Side-chain replacements in an antibody against a gamma-glutamylcyclotransferase family protein

The target was a gamma-glutamylcyclotransferase family protein from Verrucomicrobiota: MNTGKLLFVYGTLKRACSNHHYLSNQEFVGAARTTPGFCLYALDGFPGMVAMPDEREGVVGEIWSVDAAALVRLDGLEGLTEGMYRREIVPLLAPYANRGIEGYLYARSIQGRHEVGSTWNE

The starting antibody Fv, with heavy (HC) and light (LC) chains each numbered sequentially: VH: EVKLEESGAELVRPGASVTLSCAASGYTFTDHHIHWVKQPPVGGLEWIGTLRPKFGLAAYNQNFKGRATLTADKSSSTAYMELRSLTSEDSAVYYCTRFNFYPDDDGDIFGMDYWGQGTSVTVSS VL: DIQMTQSPSSLSASLGGKVTITCQSSQDIYNIVGWYQHKPGKGPRLLIHYASNLAPDIPSRFSGSGSGRDYSFSISNLEPEDTATYYCLQLFPSSFTFGAGTKLELK

Predicted starting complex, target first:
């Protein structure tokens, strides 16, 4: 039986964070970190992950297996259709390297926003 | 109760523009996307685009890209669609609708759960 | 782009009878499909979501089923007010496609 789609989440969707209920009845797979080259910016009460080639830390998050309904709800929350975030393969450190795991990259300008670094905490 | 109240019928000439409105009440306007849908006189419903009122972000069906603009006024909880360069093919009824994607434990509705009454646009020379 | 093939395009049925309308998608849509009723002069009404779940206040004589690419919608115990056009709408993963519609008339 196919499991759902694997997603890397790093912000309000993580356990103990404000939008975690979007992952109700979905399967936690494990804690994860991106390879270097990504960082988080604080937006209007939520983070955006962006590529930052000179960054050395990567972004800390979680991997969840989600079904089709959950994916549509998450894409709605992340504004995928209207280009607020993009859902793309995110390079992750072992043991999740090269598994084609997707995550949400912020697609709008970060001008004037402040960097949070590698971990979003609430 | 949730309501979407659309503006009144429009009669316009080819090449003109029209702006339709959709006033929302009974829920927090910025919590949901507003979608727009076309019903031509012949044929079925066609999706036009989506608007995220909280951020003012919109996306469009390719058939309407460049001719449609979706906006919102958060202070009046009203969504707008401007449709430009009108032709007779744009004669239709236009609906606004709320897209519900929020999970909750009770009666998770997943889809376009509330609709306006429609605005008739007639393009004639 | 996902295509939705809805059939039939129209049908006539007797009061108290049953009708079934189908939609076939061009790829798997994992039950992310809704069924809508549209009457002249009114906005569409959501009847069924997630392939088989009744929307609030919708009578149980409306039903939906299906999986993969093949979805069905049925109305039993037909009443005069069921005269309408019915549409399927797919929402997977982040796209929105209506079927062409089925016009139902009661005799």
């Amino acid at each position: 039986m196919n499991t759902g789609k694997l997603l890397f989440v790093y912000g309000t969707l993580k356990r103990a964070c404000s939008n975690h209920h979007y992952l109700s009845n979905q399967e936690f797979v494990g804690a994860a970190r991106t390879t270097p080259g990504f960082c988080l910016y604080a937006l209007d009460g939520f983070p955006g992950m962006v590529a930052m080639p000179d960054e050395r830390e990567g972004v800390v998050g979680e991997i969840w297996s989600v079904d089709a309904a959950a994916l549509v709800r998450l894409d709605g929350l992340e504004g995928l259709t209207e280009g607020m975030y993009r859902r793309e393969i995110v390079p992750l450190l072992a043991p999740y390297a090269n598994r084609g795991i997707e995550g949400y990259l912020y697609a709008r300008s970060i001008q004037g926003r402040h960097e949070v670094g590698s971990t979003w905490n609430e | 109760e949730v309501k979407l109240e659309e503006s009144g019928a429009e009669l316009v000439r080819p090449g003109a523009s029209v702006t339709l409105s959709c006033a929302a009440s009974g829920y927090t306007f910025t919590d949901h996307h507003i979608h727009w849908v076309k019903q031509p006189p012949v044929g079925g419903l066609e999706w036009i685009g989506t608007l995220r009122p909280k951020f003012g972000l919109a996306a469009y069906n390719q058939n309407f890209k460049g001719r449609a603009t979706l906006t919102a006024d958060k202070s009046s909880s009203t969504a707008y669609m401007e449709l430009r360069s009108l032709t007779s093919e744009d004669s239709a009824v236009y609906y606004c609708t709320r897209f519900n994607f929020y999970p909750d434990d009770d009666g998770d509705i997943f889809g376009m759960d509330y609709w306006g009454q429609g605005t008739s646009v007639t393009v004639s020379s | 782009d996902i295509q939705m093939t809805q059939s039939p395009s129209s049908l006539s049925a007797s009061l108290g009878g049953k009708v079934t309308i189908t939609c076939q998608s061009s790829q798997d849509i994992y039950n992310i499909v809704g069924w809508y009723q549209h009457k002249p002069g009114k906005g569409p009404r959501l009847l069924i979501h997630y392939a088989s779940n009744l929307a609030p206040d919708i009578p149980s004589r409306f039903s939906g089923s299906g999986s993969g690419r093949d979805y069905s919608f049925s109305i039993s115990n037909l009443e005069p007010e069921d005269t309408a056009t019915y549409y399927c709408l797919q929402l997977f993963p982040s796209s929105f496609t209506f079927g062409a519609g089925t016009k139902l008339e009661l005799k």

Every structure and binding effect described here was computed, and none was measured.

The first mutant changed HC alanine 58 to valine, phenylalanine 99 to leucine and phenylalanine 110 to histidine. Computed binding went down sharply, leaving the starting design as the incumbent. HC Phe110 had rested against the target's Ala69, Val72 and Arg73, whereas histidine reached only Val72. HC Phe101 and Tyr102 also lost their backbone hydrogen bonds to target Arg73. A polar ring may suit this largely nonpolar patch poorly, though the other replacements, which made little or no contact, could have contributed.

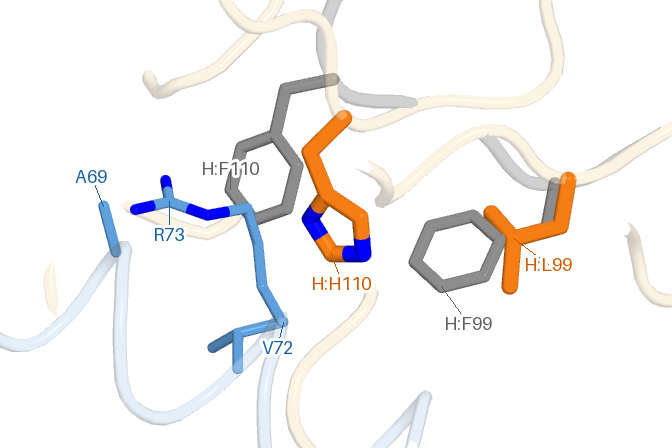
HC phenylalanine 110 to histidine and phenylalanine 99 to leucine near target Ala69, Val72 and Arg73, with old side chains gray, new ones orange and target residues blue. Throughout, dashed lines are the polar contacts of just the one model drawn; the text follows the consensus of the predictions, so the two can differ.

Changing HC arginine 52 to lysine and tyrosine 102 to phenylalanine left predicted binding about level, and the incumbent stayed. Lysine preserved the hydrogen bonds to the target's Gly76 and Leu77 backbone but gave up the salt bridge to Glu82. HC Thr50 gained a hydrogen bond to that glutamate, perhaps compensating, while HC Phe102 lacked the tyrosine's contact with target Tyr22.

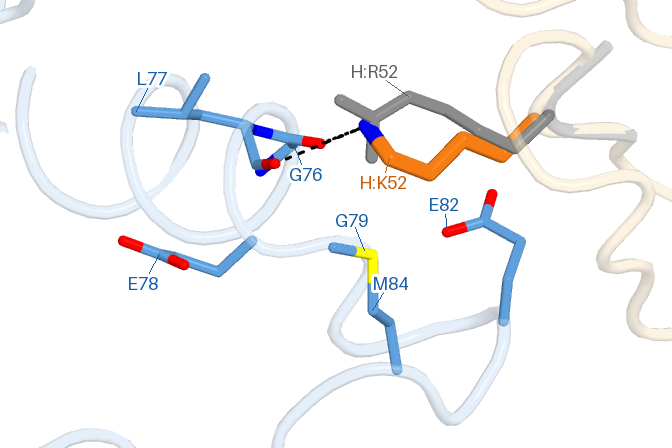
HC arginine 52 to lysine, with target Gly76, Leu77 and Glu82.

A mutant with HC threonine 50 to isoleucine and leucine 57 to alanine scored below the incumbent. HC residue 50 still touched target Thr81, and HC residue 57 still met target Glu82 and Met84. These unchanged partners leave the drop unexplained, although alanine offers less surface for packing.

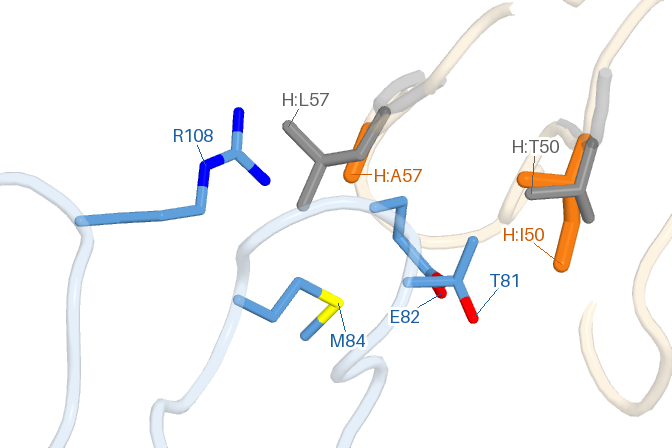
HC leucine 57 to alanine and threonine 50 to isoleucine, with target Thr81, Glu82 and Met84.

For HC leucine 57 to lysine with tyrosine 102 to tryptophan, the predicted effect was strongly negative. The mutant could not be placed reliably on the target, so its contacts were unknown. Lysine might pair with target Glu82 but would make a poorer nonpolar partner for Met84, and tryptophan may have been too bulky beside target Tyr22.

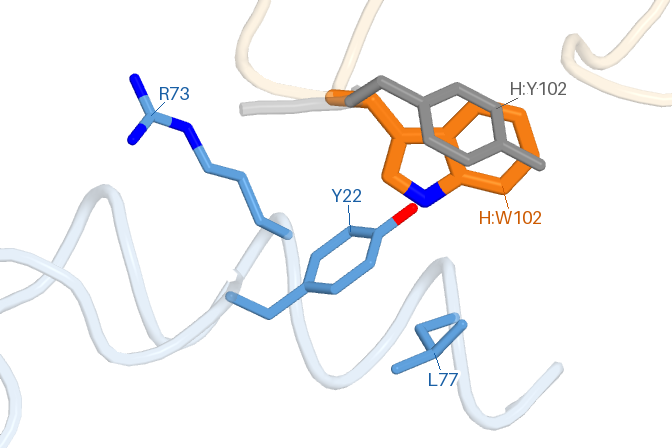
HC tyrosine 102 to tryptophan, with target Tyr22, Arg73 and Leu77.

The next mutant combined HC phenylalanine 101 to lysine with LC phenylalanine 92 to serine and serine 94 to alanine. It underperformed badly in silico, and its binding mode was uncertain. HC Phe101 had lain against target Tyr22, Arg73, Gly76 and Leu77, and LC Phe92 against target Ala68 and Val72. Both rings were gone, along with the LC Ser94 hydroxyl that had bonded to target Asp75.

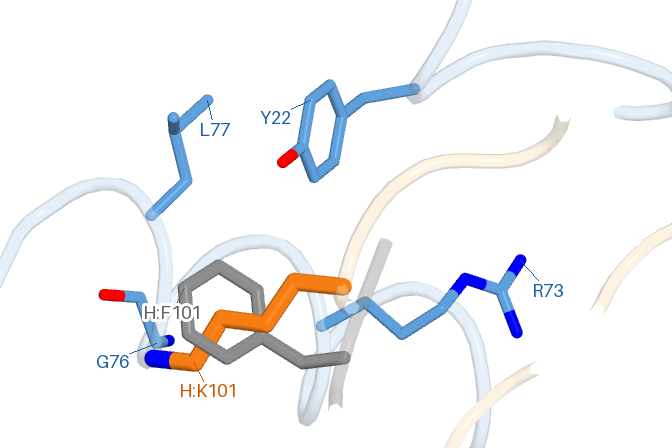
HC phenylalanine 101 to lysine, with target Tyr22, Arg73, Gly76 and Leu77.

HC tyrosine 102 to arginine, HC aspartate 108 to threonine and LC isoleucine 32 to arginine were together predicted to diminish binding greatly. No dependable complex emerged. LC Ile32 had covered the target's Ala68 and Ala69, which offer a charge no partner. Both HC replacements also made the surroundings of target Arg73 more positive, plausibly repelling it.

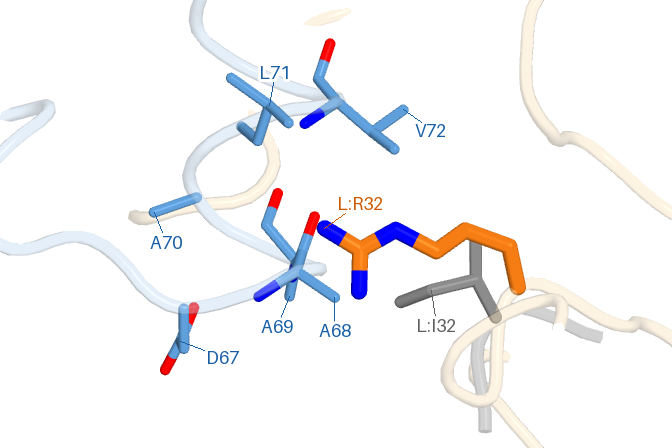
LC isoleucine 32 to arginine, overlaid on the incumbent's pose near target Ala68, Ala69 and Val72.

With HC phenylalanine 101 to arginine and LC tyrosine 50 to asparagine, the design scored far below the incumbent and had no trustworthy placement. Like lysine earlier, arginine probably brought positive charge too close to target Arg73. Asparagine removed the ring that had touched target Ala69.

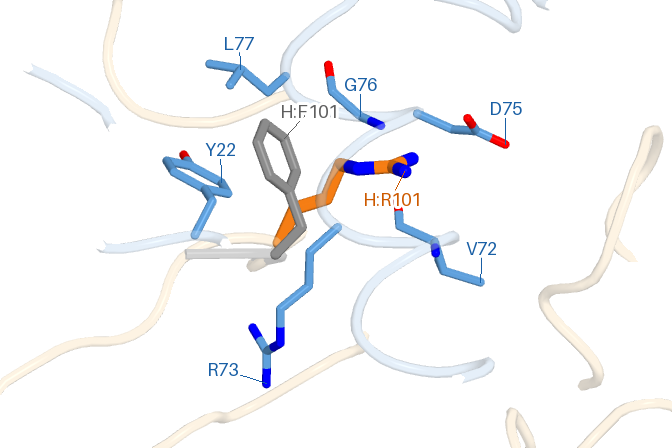
HC phenylalanine 101 to arginine, overlaid on the incumbent's pose near target Tyr22, Arg73 and Leu77.

HC leucine 57 to alanine was then paired with LC phenylalanine 92 to leucine. Computed binding fell steeply, and the model settled on no clear arrangement. Both replacements stayed nonpolar but were smaller, suggesting that coverage mattered, whether at the target's Met84 or at its Ala68 and Val72.

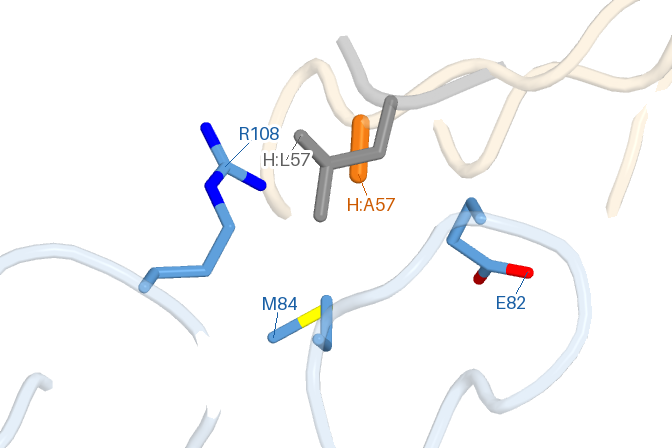
HC leucine 57 to alanine, with target Glu82, Met84 and Arg108.

Another mutant carried HC phenylalanine 55 to valine, HC phenylalanine 110 to aspartate and LC proline 93 to aspartate. Its predicted effect was heavily negative, with the docking unresolved. Valine may have been too short to reach target Phe46 and Met84 as the ring had. Despite nearby target Arg73, aspartate at HC 110 would probably face nonpolar Ala69 and Val72.

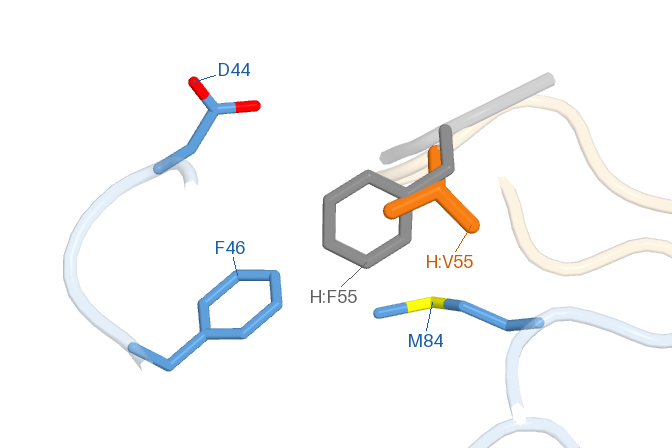
HC phenylalanine 55 to valine, overlaid on the incumbent's pose near target Phe46 and Met84.

Replacing HC histidine 33 and proline 103, each with aspartate, gave a mutant that scored far lower and lacked a credible pose. HC His33 had hydrogen-bonded to target Glu82, which an aspartate would likely repel. HC Pro103 had nestled against target His21 and Tyr22 and may also have stiffened its own loop.

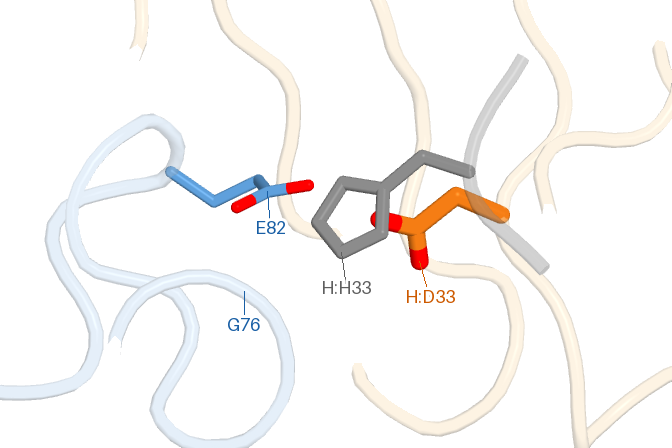
HC histidine 33 to aspartate, with target Gly76 and Glu82.

The combination of HC phenylalanine 101 to isoleucine, HC tyrosine 102 to isoleucine and LC phenylalanine 96 to tyrosine outperformed the incumbent in silico and replaced it. HC Ile101 kept contact with target Tyr22 and Arg73, including the backbone hydrogen bond, but lost Gly76 and Leu77. HC Ile102 only grazed the target, as did LC residue 96 before and after. These thinner contacts do not explain the gain, but they suggest that neither HC ring was essential.

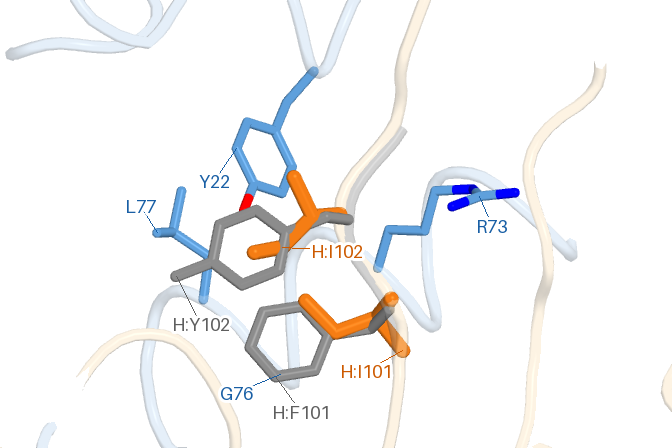
HC phenylalanine 101 and tyrosine 102, each to isoleucine, with target Tyr22, Arg73, Gly76 and Leu77.

On this background came HC phenylalanine 110 to arginine, LC phenylalanine 92 to glutamate and LC proline 93 to leucine. Computed binding dropped a long way, and the incumbent stood. Although the mutant's placement was unreliable, it plausibly put charges where rings had covered target Ala68 and Val72, including a positive one beside Arg73.

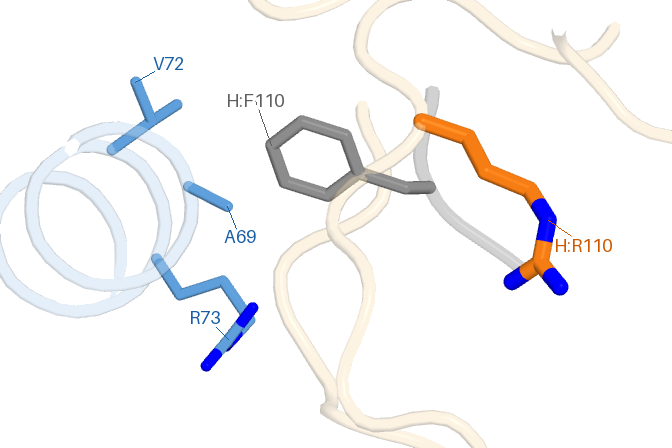
HC phenylalanine 110 to arginine, with target Ala69, Val72 and Arg73.

HC phenylalanine 110 to leucine with LC phenylalanine 92 to tryptophan was predicted to boost binding, and this mutant became the incumbent. Leucine touched target Ala69 in addition to Val72 and Arg73. Tryptophan extended its predecessor's contact with target Ala68 to Leu71 and Val72, and HC Ile109 gained a backbone hydrogen bond to target Arg73. Fuller nonpolar coverage of the helix is a likely reason, though neither replacement was tested alone.

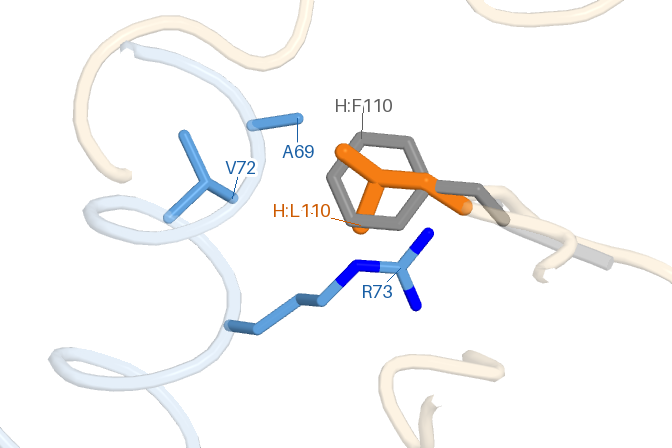
HC phenylalanine 110 to leucine, with target Ala69, Val72 and Arg73.

For LC tyrosine 50 to leucine and proline 93 to serine, the predicted effect was positive, and both were kept. Leucine maintained the contact with target Ala69, while serine lost the proline's faint touch on Val72. LC Tyr30 and Trp92 drew away from target Met1 and Leu71, respectively, so the contacts offer no clear explanation.

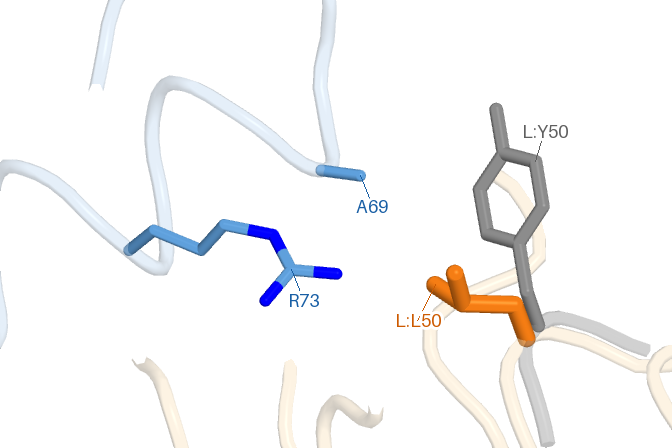
LC tyrosine 50 to leucine, with target Ala69 and Arg73.

That mutant was the best overall, scoring far above the start with a confidently modelled interface. It carried HC Ile101, Ile102 and Leu110 and LC Leu50, Trp92, Ser93 and Tyr96: VH: EVKLEESGAELVRPGASVTLSCAASGYTFTDHHIHWVKQPPVGGLEWIGTLRPKFGLAAYNQNFKGRATLTADKSSSTAYMELRSLTSEDSAVYYCTRFNIIPDDDGDILGMDYWGQGTSVTVSS VL: DIQMTQSPSSLSASLGGKVTITCQSSQDIYNIVGWYQHKPGKGPRLLIHLASNLAPDIPSRFSGSGSGRDYSFSISNLEPEDTATYYCLQLWSSSYTFGAGTKLELK

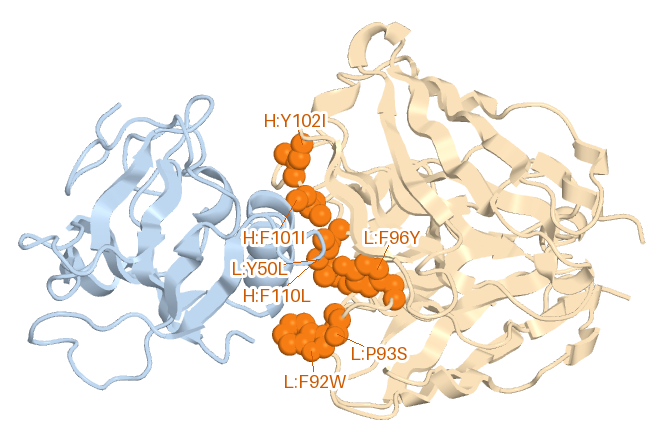
The final complex, with the target pale blue, the binder pale orange and side chains that differ from the start as orange spheres.

The predictions favor nonpolar coverage of the target helix bearing Ala68, Ala69, Val72 and Arg73, using aliphatic side chains at HC 101, HC 110, LC 32 and LC 50 and a large aromatic at LC 92. In the final model, target Arg73 also bonded to the backbone of HC residues 101, 108 and 109 and formed a salt bridge with HC Asp108, while HC Pro103 met target His21 and Tyr22.

Around target Glu82, the predictions favor a hydrogen-bonding partner at HC 33 and a positive side chain at HC 52, flanked by sizeable nonpolar residues at HC 55 and 57 against target Met84. They argue against charged or polar groups on the nonpolar patch, like charges beside target Arg73 or Glu82, and smaller side chains at HC 55, HC 57 or LC 92. Because every mutant combined replacements, each single-position preference remains an inference.